The target is the ribonuclease VapC from Actinomycetota.

Target sequence: MRSFLVTDTTALFASLDRSDQDHAACAALLGSGRGVLIPPTVLTETVQLAHRRGLRTAAGALLGLVLAGEIEVAQIDHEDWARIREPVNRYSDLPLDAVAASVVALAERLGEEEIVTLARRHFAVIRPLHTRTFHLVP

Starting minibinder sequence: MTQAQLDLEDIEFLLNIAEAIIEWTAEAEEEGSPKAPVYLAYVRRALAEIAELIERVEASFARDGATERDRRLLEEHKRRYEAYKRFAEERN

Co-folded model of the target and the binder:
Amino acid sequence: MRSFLVTDTTALFASLDRSDQDHAACAALLGSGRGVLIPPTVLTETVQLAHRRGLRTAAGALLGLVLAGEIEVAQIDHEDWARIREPVNRYSDLPLDAVAASVVALAERLGEEEIVTLARRHFAVIRPLHTRTFHLVP
Amino acid sequence: MTQAQLDLEDIEFLLNIAEAIIEWTAEAEEEGSPKAPVYLAYVRRALAEIAELIERVEASFARDGATERDRRLLEEHKRRYEAYKRFAEERN
């Protein structure tokens, strides 16, 4: 089976932070044997979050998982950026950023209907183009 | 799927959008943020789209008939719509 766990910053960070109340659920899901896939926006945001939280080794550990192939970083191509721009422009005054939109664009391009996230509100406002609705897990 | 069934899915999606933005509006109000009325404008936009879709679904049901399941779903959507409409009206 070639189904990927397209994952946002919130779930990825929780899976790496044992003190997070959602750590167990996110770690179990991302360690399930299904491939973990993120856009580069999520990688950058997660590293920045680790820095802000004073988790000095977490960024290096995350990059180590990428190098080991445990997390795949998918390319964001030109057409993905056009797709990302639409909800960012439509909801420019809301607390919605390009990172959530990039997760959606990646999932759409790959035909994935499931998004691994703890930030349900951010994904509620972006309508998927390839299915009627996303299934948000955990 | 029929067009009415697709419209019912669109209504549900827009209701979920409105709910999310209502939560951001309420948080902004609690914090005293000047963004609360800006967020509320997005709620009103979503509500206008929902109202148009509800009318369209009702017309389709009158013209083509509808299953009991679809009629109940529309009524559930209308209850959510009215609740969110009241939220916005309380803030006029």
């Amino acid at each position: 089976m070639r189904s990927f766990l397209v994952t946002d910053t919130t779930a990825l960070f929780a899976s790496l932070d044992r003190s997070d109340q959602d750590h167990a659920a996110c770690a179990a899901l991302l360690g399930s044997g299904r491939g973990v896939l993120i856009p580069p926006t999520v990688l950058t945001e997660t590293v920045q979050l680790a820095h802000r939280r004073g988790l000095r080794t977490a960024a290096g550990a995350l990059l180590g998982l990428v190098l080991a192939g445990e997390i795949e970083v998918a390319q964001i191509d030109h057409e993905d950026w056009a797709r990302i721009r639409e909800p960012v422009n439509r909801y420019s005054d809301l607390p919605l950023d390009a990172v959530a939109a990039s997760v959606v664009a990646l999932a759409e391009r790959l035909g994935e209907e499931e998004i691994v996230t703890l930030a349900r509100r951010h994904f509620a406002v972006i309508r998927p183009l390839h299915t009627r609705t996303f299934h948000l897990v955990p | 799927m029929t067009q009415a069934q697709l419209d019912l899915e669109d209504i549900e999606f827009l209701l979920n959008i409105a709910e999310a933005i209502i939560e951001w509006t309420a948080e902004a109000e609690e914090e005293g943020s000047p963004k609360a009325p800006v967020y509320l404008a997005y709620v009103r936009r979503a509500l206008a789209e929902i109202a148009e879709l509800i009318e369209r679904v009702e017309a389709s049901f009158a013209r083509d008939g509808a299953t009991e399941r679809d009629r109940r779903l529309l009524e559930e959507h209308k209850r959510r719509y009215e609740a969110y409409k009241r939220f916005a009206e309380e803030r006029n």

Every binding outcome here comes from scoring the interface of a predicted structure, so both structures and outcomes are computed, not measured.

## Mutant 1: F13L and Y42S

The binder's F13, in helix 1, rests against target I126 and R127. Its Y42, in helix 2, lies against target Y91, D93 and L94 and hydrogen bonds to D93. What happens when both rings give way to smaller side chains?

Result: Predicted binding diminishes sharply, and the binder has no reliable placement. Lost aromatic packing is a likely cause, though either mutation could be responsible. The starting design remains the template, the best design so far.

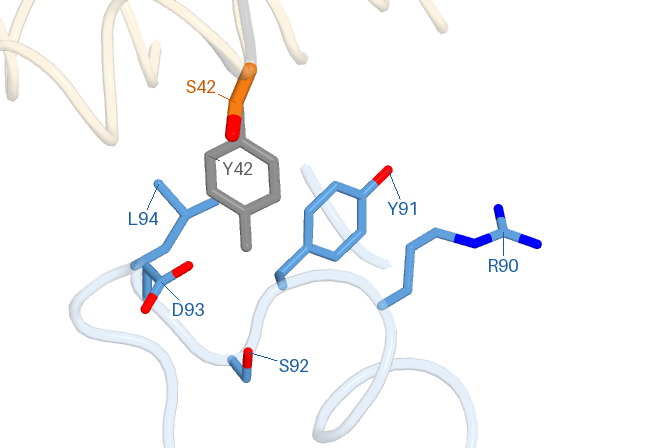
Y42S overlaid on the template's pose, with the old side chain gray, the new one orange, and target residues including Y91, D93 and L94 blue. The close-ups each come from a single predicted structure, whose polar contacts are dashed; some don't hold up in repeat predictions, and the text doesn't count them.

## Mutant 2: E9K

In helix 1, the binder's E9 leans on target R132 and forms a salt bridge with it. What does reversing its charge do?

Result: The mutation is predicted to diminish binding greatly, leaving no convincing complex. Lysine probably repels the positively charged arginine.

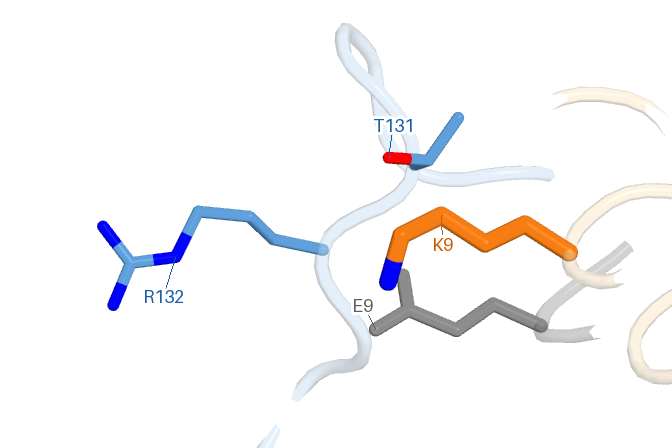
E9K beside target T131 and R132.

## Mutant 3: I17V

The binder's I17, in helix 1, makes hydrophobic contact with target V125. Does trimming it by one carbon matter?

Result: Predicted binding gets a boost, and I17V enters the template. Valine still touches V125. It may fit more comfortably, but the contacts do not explain the gain.

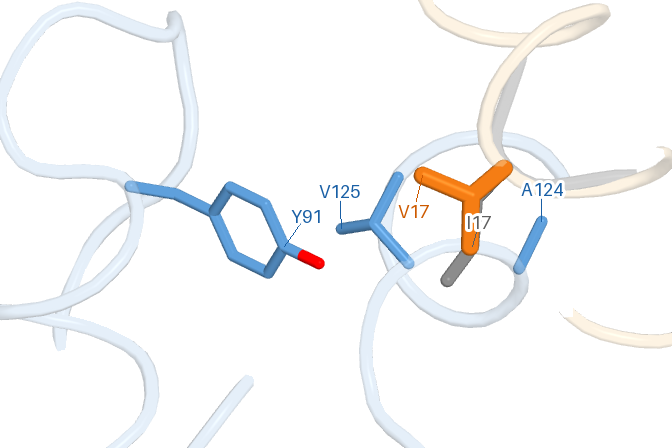
I17V near target Y91, A124 and V125.

## Mutant 4: F13I and Y42D

Suppose binder F13, against target I126 and R127, becomes a branched aliphatic residue, while binder Y42, against target Y91, D93 and L94, becomes an acid. How does the pair fare?

Result: Modelled binding is greatly diminished, with no dependable pose, so the template stands. Both rings are gone, and the new aspartate may also repel target D93.

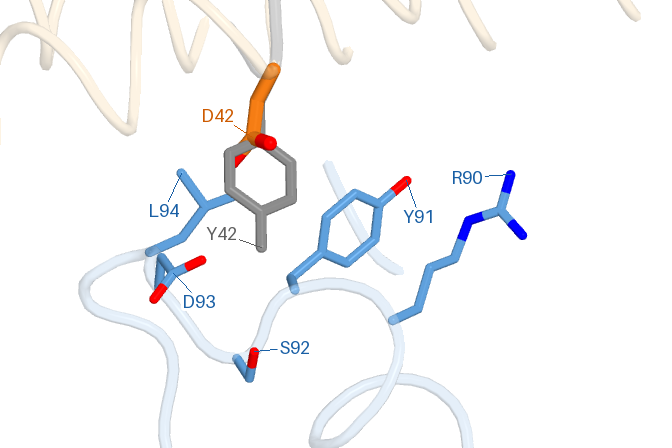
Y42D overlaid on the template's pose, near target Y91, D93 and L94.

## Mutant 5: E9I and I21K

Binder E9 pairs with target R132, and binder I21, in helix 1, touches target L94. What if the charged position turns hydrophobic and the hydrophobic one charged?

Result: Together they are predicted to diminish binding severely, and no clear binding mode emerges. Placing a charge against L94 may be costly, although I21K is not tested alone.

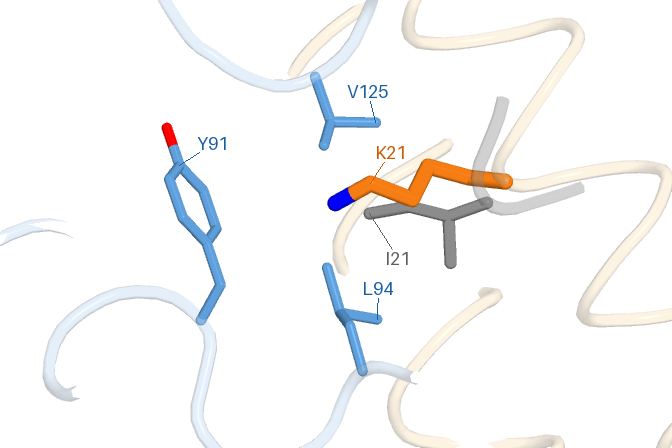
I21K with target Y91, L94 and V125.

## Mutant 6: E9L

What if the only change is to replace binder E9, the salt-bridge partner of target R132, with uncharged leucine?

Result: Predicted binding is essentially unchanged, and the template keeps E9. Leucine loses the salt bridge but still lies against R132, perhaps compensating through nonpolar contact. The bridge thus looks dispensable, which suggests that E9K suffers from its positive charge and that I21K is the likelier culprit in mutant 5.

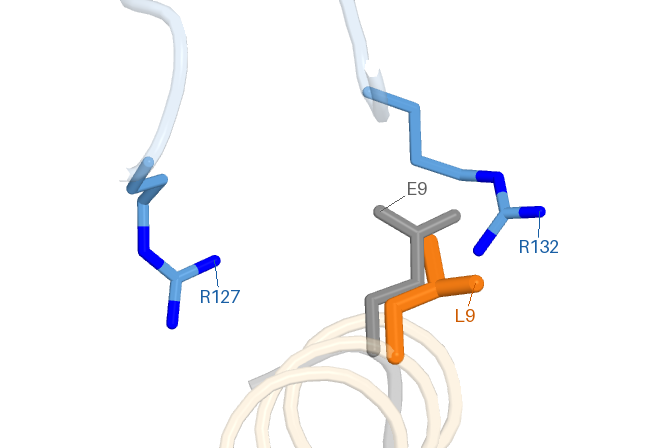
E9L beside target R127 and R132.

## Mutant 7: F13Y and P34D

Binder F13 contacts target I126 and R127, whereas binder P34 sits in a loop with no lasting target contact. What comes of adding a hydroxyl to the ring and an acid to the loop?

Result: The pair is predicted to boost binding, and both join I17V in the template. Y13 stays against R127 and trades the I126 contact for a hydrogen bond to the backbone of target V125. That bond plausibly anchors the ring, though a contribution from D34 cannot be excluded.

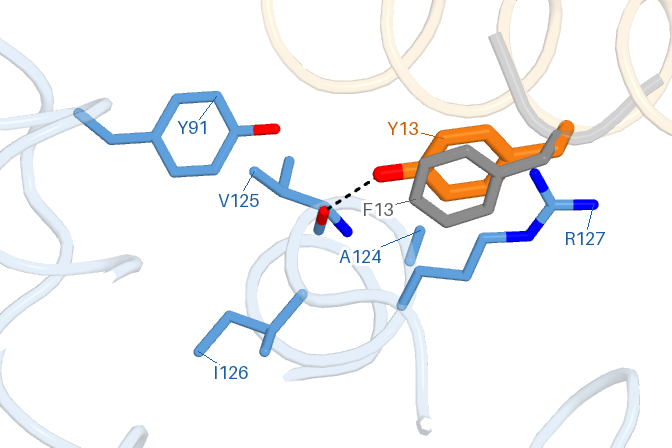
F13Y among target V125, I126 and R127.

## Mutant 8: A20I and E23G

In binder helix 1, A20 and E23 both touch target R121, and E23 forms a salt bridge with it. What follows when one side chain grows and the other disappears?

Result: Computed binding diminishes, and neither mutation is kept. I20 reaches target R121, A124 and V125, while G23 makes no stable contact. Binder W24 exchanges target H122 for L96, and binder Y42 and R45 gain hydrogen bonds to the target backbone. The lost salt bridge, or glycine's tendency to loosen helices, may outweigh these additions.

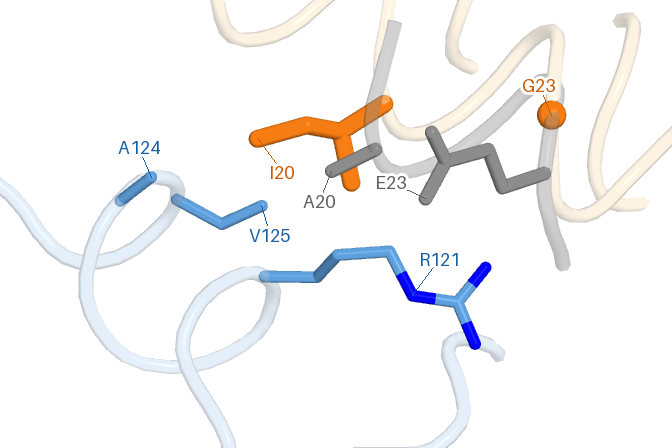
A20I and E23G facing target R121, A124 and V125.

## Mutant 9: E9Q and I21P

Here an amide replaces binder E9, the partner of target R132, and proline replaces binder I21, which touches target L94. What should we expect?

Result: Binding is predicted to diminish steeply, and the binder cannot be placed with confidence. Since position 9 tolerates neutral leucine, suspicion falls on proline, which lacks the backbone NH that helical hydrogen bonding needs.

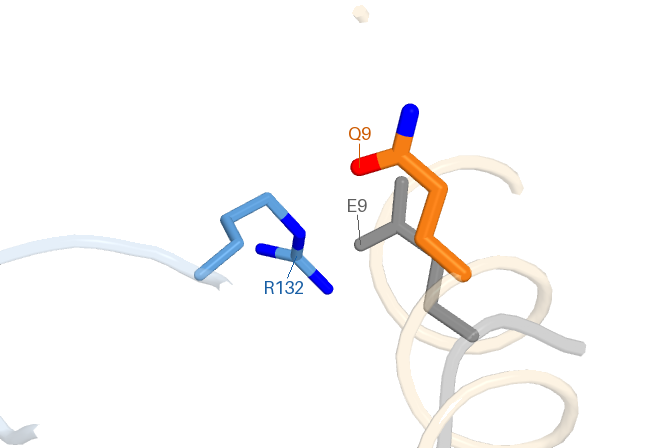
E9Q next to target R132.

## Mutant 10: V17R and I21T

Binder V17 and I21 meet the hydrophobic target residues V125 and L94, respectively. How do a long, charged arginine and a small, polar threonine do in their places?

Result: They boost predicted binding, and the template takes both. R17 still touches V125, probably through its aliphatic stem, and T21 still touches L94, probably through its methyl group. Binder Y42 loses a hydrogen bond to target D93. These contacts do not explain the gain, and neither mutation can be credited alone.

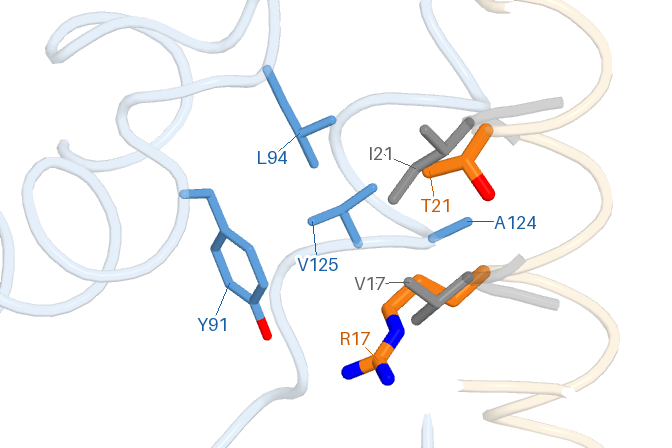
V17R and I21T with target Y91, L94, A124 and V125.

## Mutant 11: E9K and Y42R

Binder E9 pairs with target R132, and binder Y42 lies across target Y91, D93 and L94. What happens with a positive charge at both positions?

Result: Expected binding is far diminished, and no trustworthy pose appears. E9K alone does the same in an earlier template, so this says little about arginine at position 42.

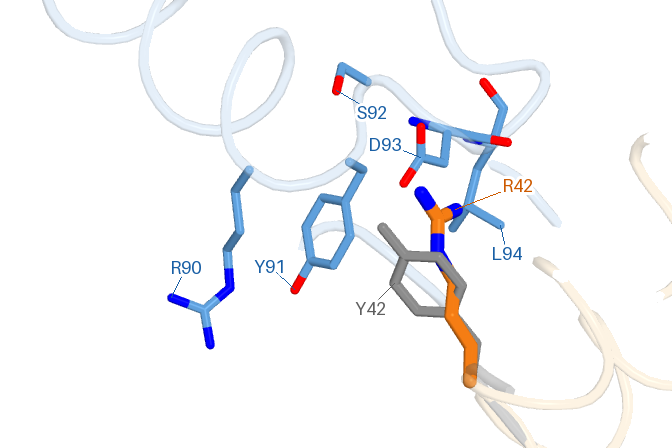
Y42R overlaid on the template's pose, beside target Y91, D93 and L94.

## Mutant 12: E23I and Y42F

Binder E23 bridges to target R121, while binder Y42 contacts target Y91, D93 and L94. What is the effect of making both nonpolar?

Result: The combination greatly diminishes predicted binding. I23 touches R121 without a salt bridge, and F42 keeps Y91 and L94 but loses D93. Either missing polar group could account for the drop, which comes despite a new hydrogen bond from binder Y13 to the backbone of target R127.

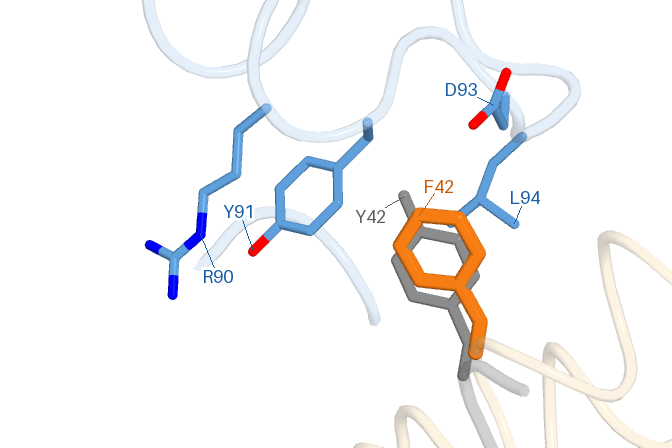
Y42F near target Y91, D93 and L94.

## Mutant 13: Y13K and Y39D

Binder Y13 hydrogen bonds to the backbone of target V125 and rests on R127. Binder Y39, in helix 2, covers target L94 and P95. How do charged replacements compare?

Result: Modelled binding diminishes drastically, with no credible complex. Lysine may repel R127, and aspartate is probably a poor match for the nonpolar L94 and P95.

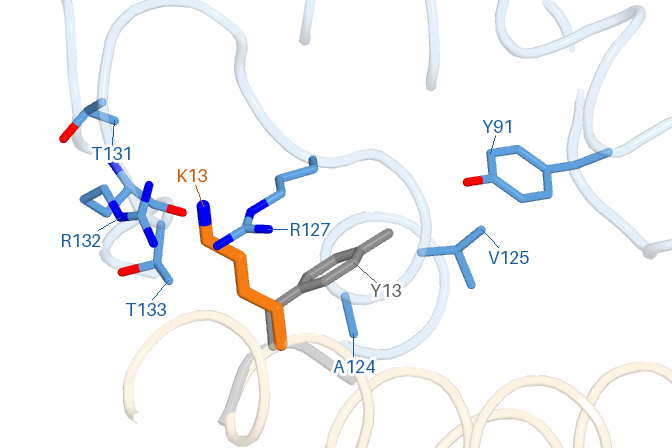
Y13K overlaid on the template's pose, near target V125, R127 and R132.

## Mutant 14: Y39F

The binder's Y39 sits against target L94 and P95. What does removing only its hydroxyl do?

Result: This small change is predicted to diminish binding greatly. F39 retains both contacts, and binder W24 even gains one with target L96. The hydroxyl appears to matter, but the contacts do not show why.

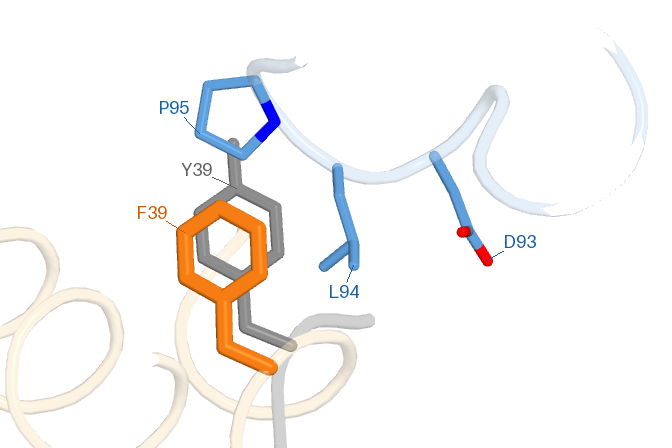
Y39F beside target D93, L94 and P95.

## Mutant 15: N16E and E27R

In binder helix 1, N16 only grazes target A124, and E27 forms a salt bridge with target R121. What if the first becomes acidic and the second basic?

Result: Predicted binding is heavily diminished, and the binder's placement becomes uncertain. Repulsion between the new arginine and R121 is a reasonable explanation, though N16E may contribute.

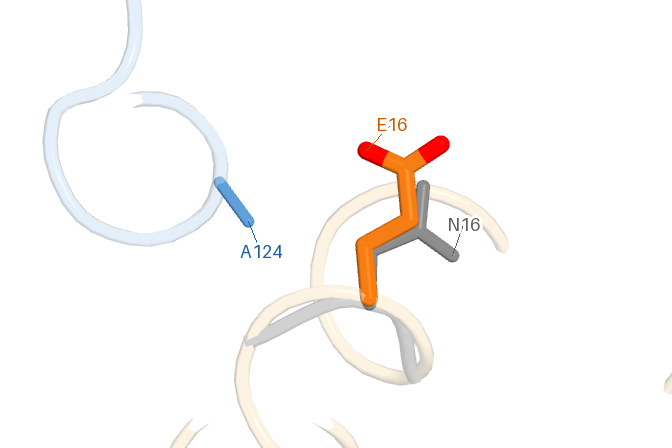
N16E overlaid on the template's pose, next to target A124.

## Mutant 16: R17L and E23W

Binder R17 lies against target V125, and binder E23 pairs with target R121. How does the interface respond to hydrophobic residues at both sites?

Result: The mutations strongly diminish computed binding. L17 still meets V125 and W23 rests on R121, but the salt bridge from position 23 is gone, as is the one from binder E27. Leaving R121 without its acidic partners is the likely cost.

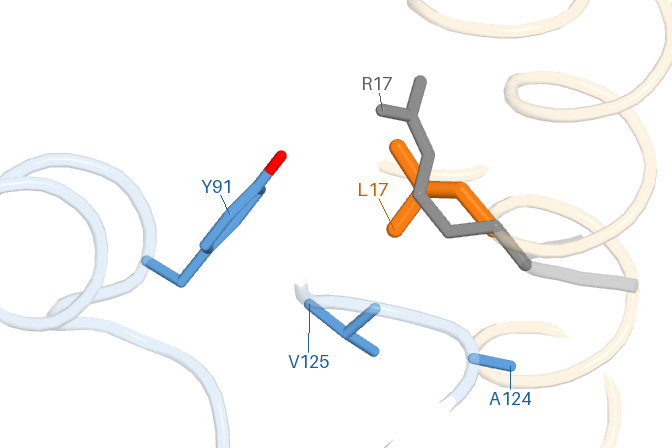
R17L with target Y91, A124 and V125.

## Mutant 17: R17W and V38A

Now binder R17, on target V125, becomes a bulky aromatic, while binder V38, which touches target D93 from helix 2, shrinks. Which way does the prediction move?

Result: Binding is expected to diminish substantially. W17 keeps V125 and adds target Y91, and A38 still touches D93, so the contacts offer no clear reason.

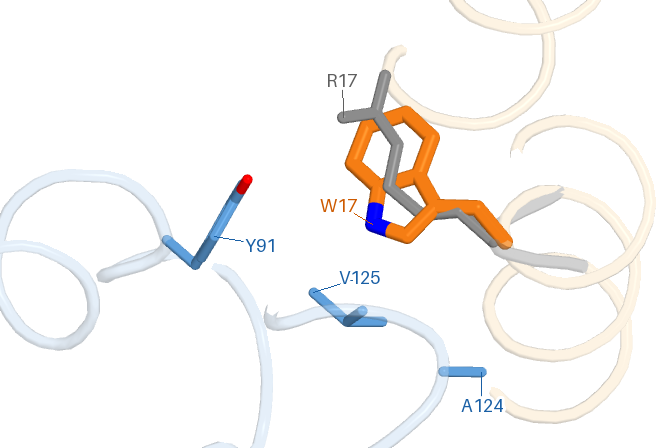
R17W among target Y91, A124 and V125.

## Mutant 18: E9D and E27N

Binder E9 and E27 form salt bridges with target R132 and R121, respectively. What happens when both are shortened and only position 9 stays charged?

Result: Predicted binding diminishes by a wide margin. D9 keeps its bridge but loses its packing against R132, and N27 has no persistent contact. Binder R17 switches from packing against target V125 to hydrogen bonding with its backbone. Since E9L is tolerated, the lost bridge to R121 seems the likelier cause.

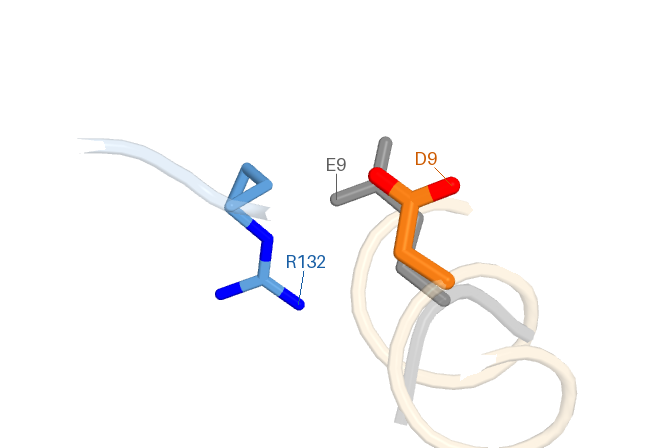
E9D beside target R132.

## Mutant 19: T21N

The binder's T21 touches target L94. How does asparagine, another small polar residue, compare?

Result: It is predicted to diminish binding sharply, so T21 stays. N21 only brushes L94, although binder Y42 regains a hydrogen bond to target D93. Threonine's methyl group probably supplies a nonpolar contact that the amide cannot.

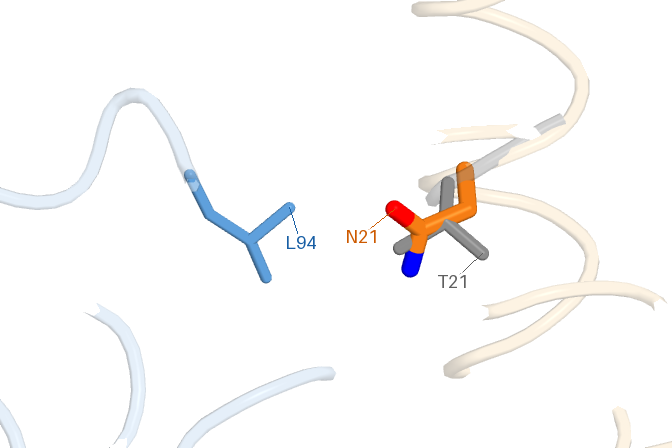
T21N next to target L94.

## What the predictions favor

The best design is mutant 10, which carries F13Y, I17R, I21T and P34D relative to the start. Its predicted binding is greatly boosted, and its interface is modelled with confidence.

Final sequence: MTQAQLDLEDIEYLLNRAEATIEWTAEAEEEGSDKAPVYLAYVRRALAEIAELIERVEASFARDGATERDRRLLEEHKRRYEAYKRFAEERN

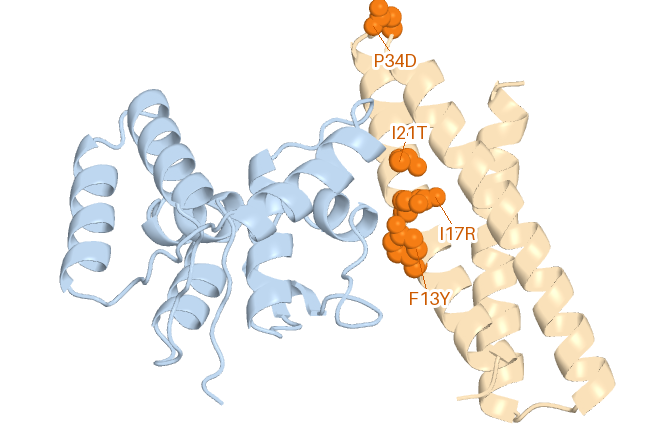
The final complex, with the target pale blue, the binder pale orange and the side chains that differ from the start as orange spheres.

The predictions favor acids facing the target's arginines: binder E23 and E27 at R121, and binder D10, which is never varied, at R127 and R132. Binder position 9 accepts glutamate or leucine against target R132, but lysine is disfavored.

They also favor aromatic residues over the neighboring surface. Binder W24, also never varied, spans target L94, P95, R121, H122 and V125. Tyrosine is preferred at binder position 13, where it hydrogen bonds to the target backbone, and at 39 and 42, around target L94, though only at 39 is its hydroxyl tested alone. Among the combinations tried, binder R17 on target V125 with binder T21 on target L94 does best, both being polar residues with some nonpolar surface to offer.

The changes to avoid, several inferred from paired mutations, are positive charges facing the target's arginines, loss of the acids at target R121, replacement of the interface tyrosines, and lysine, proline or asparagine at binder position 21.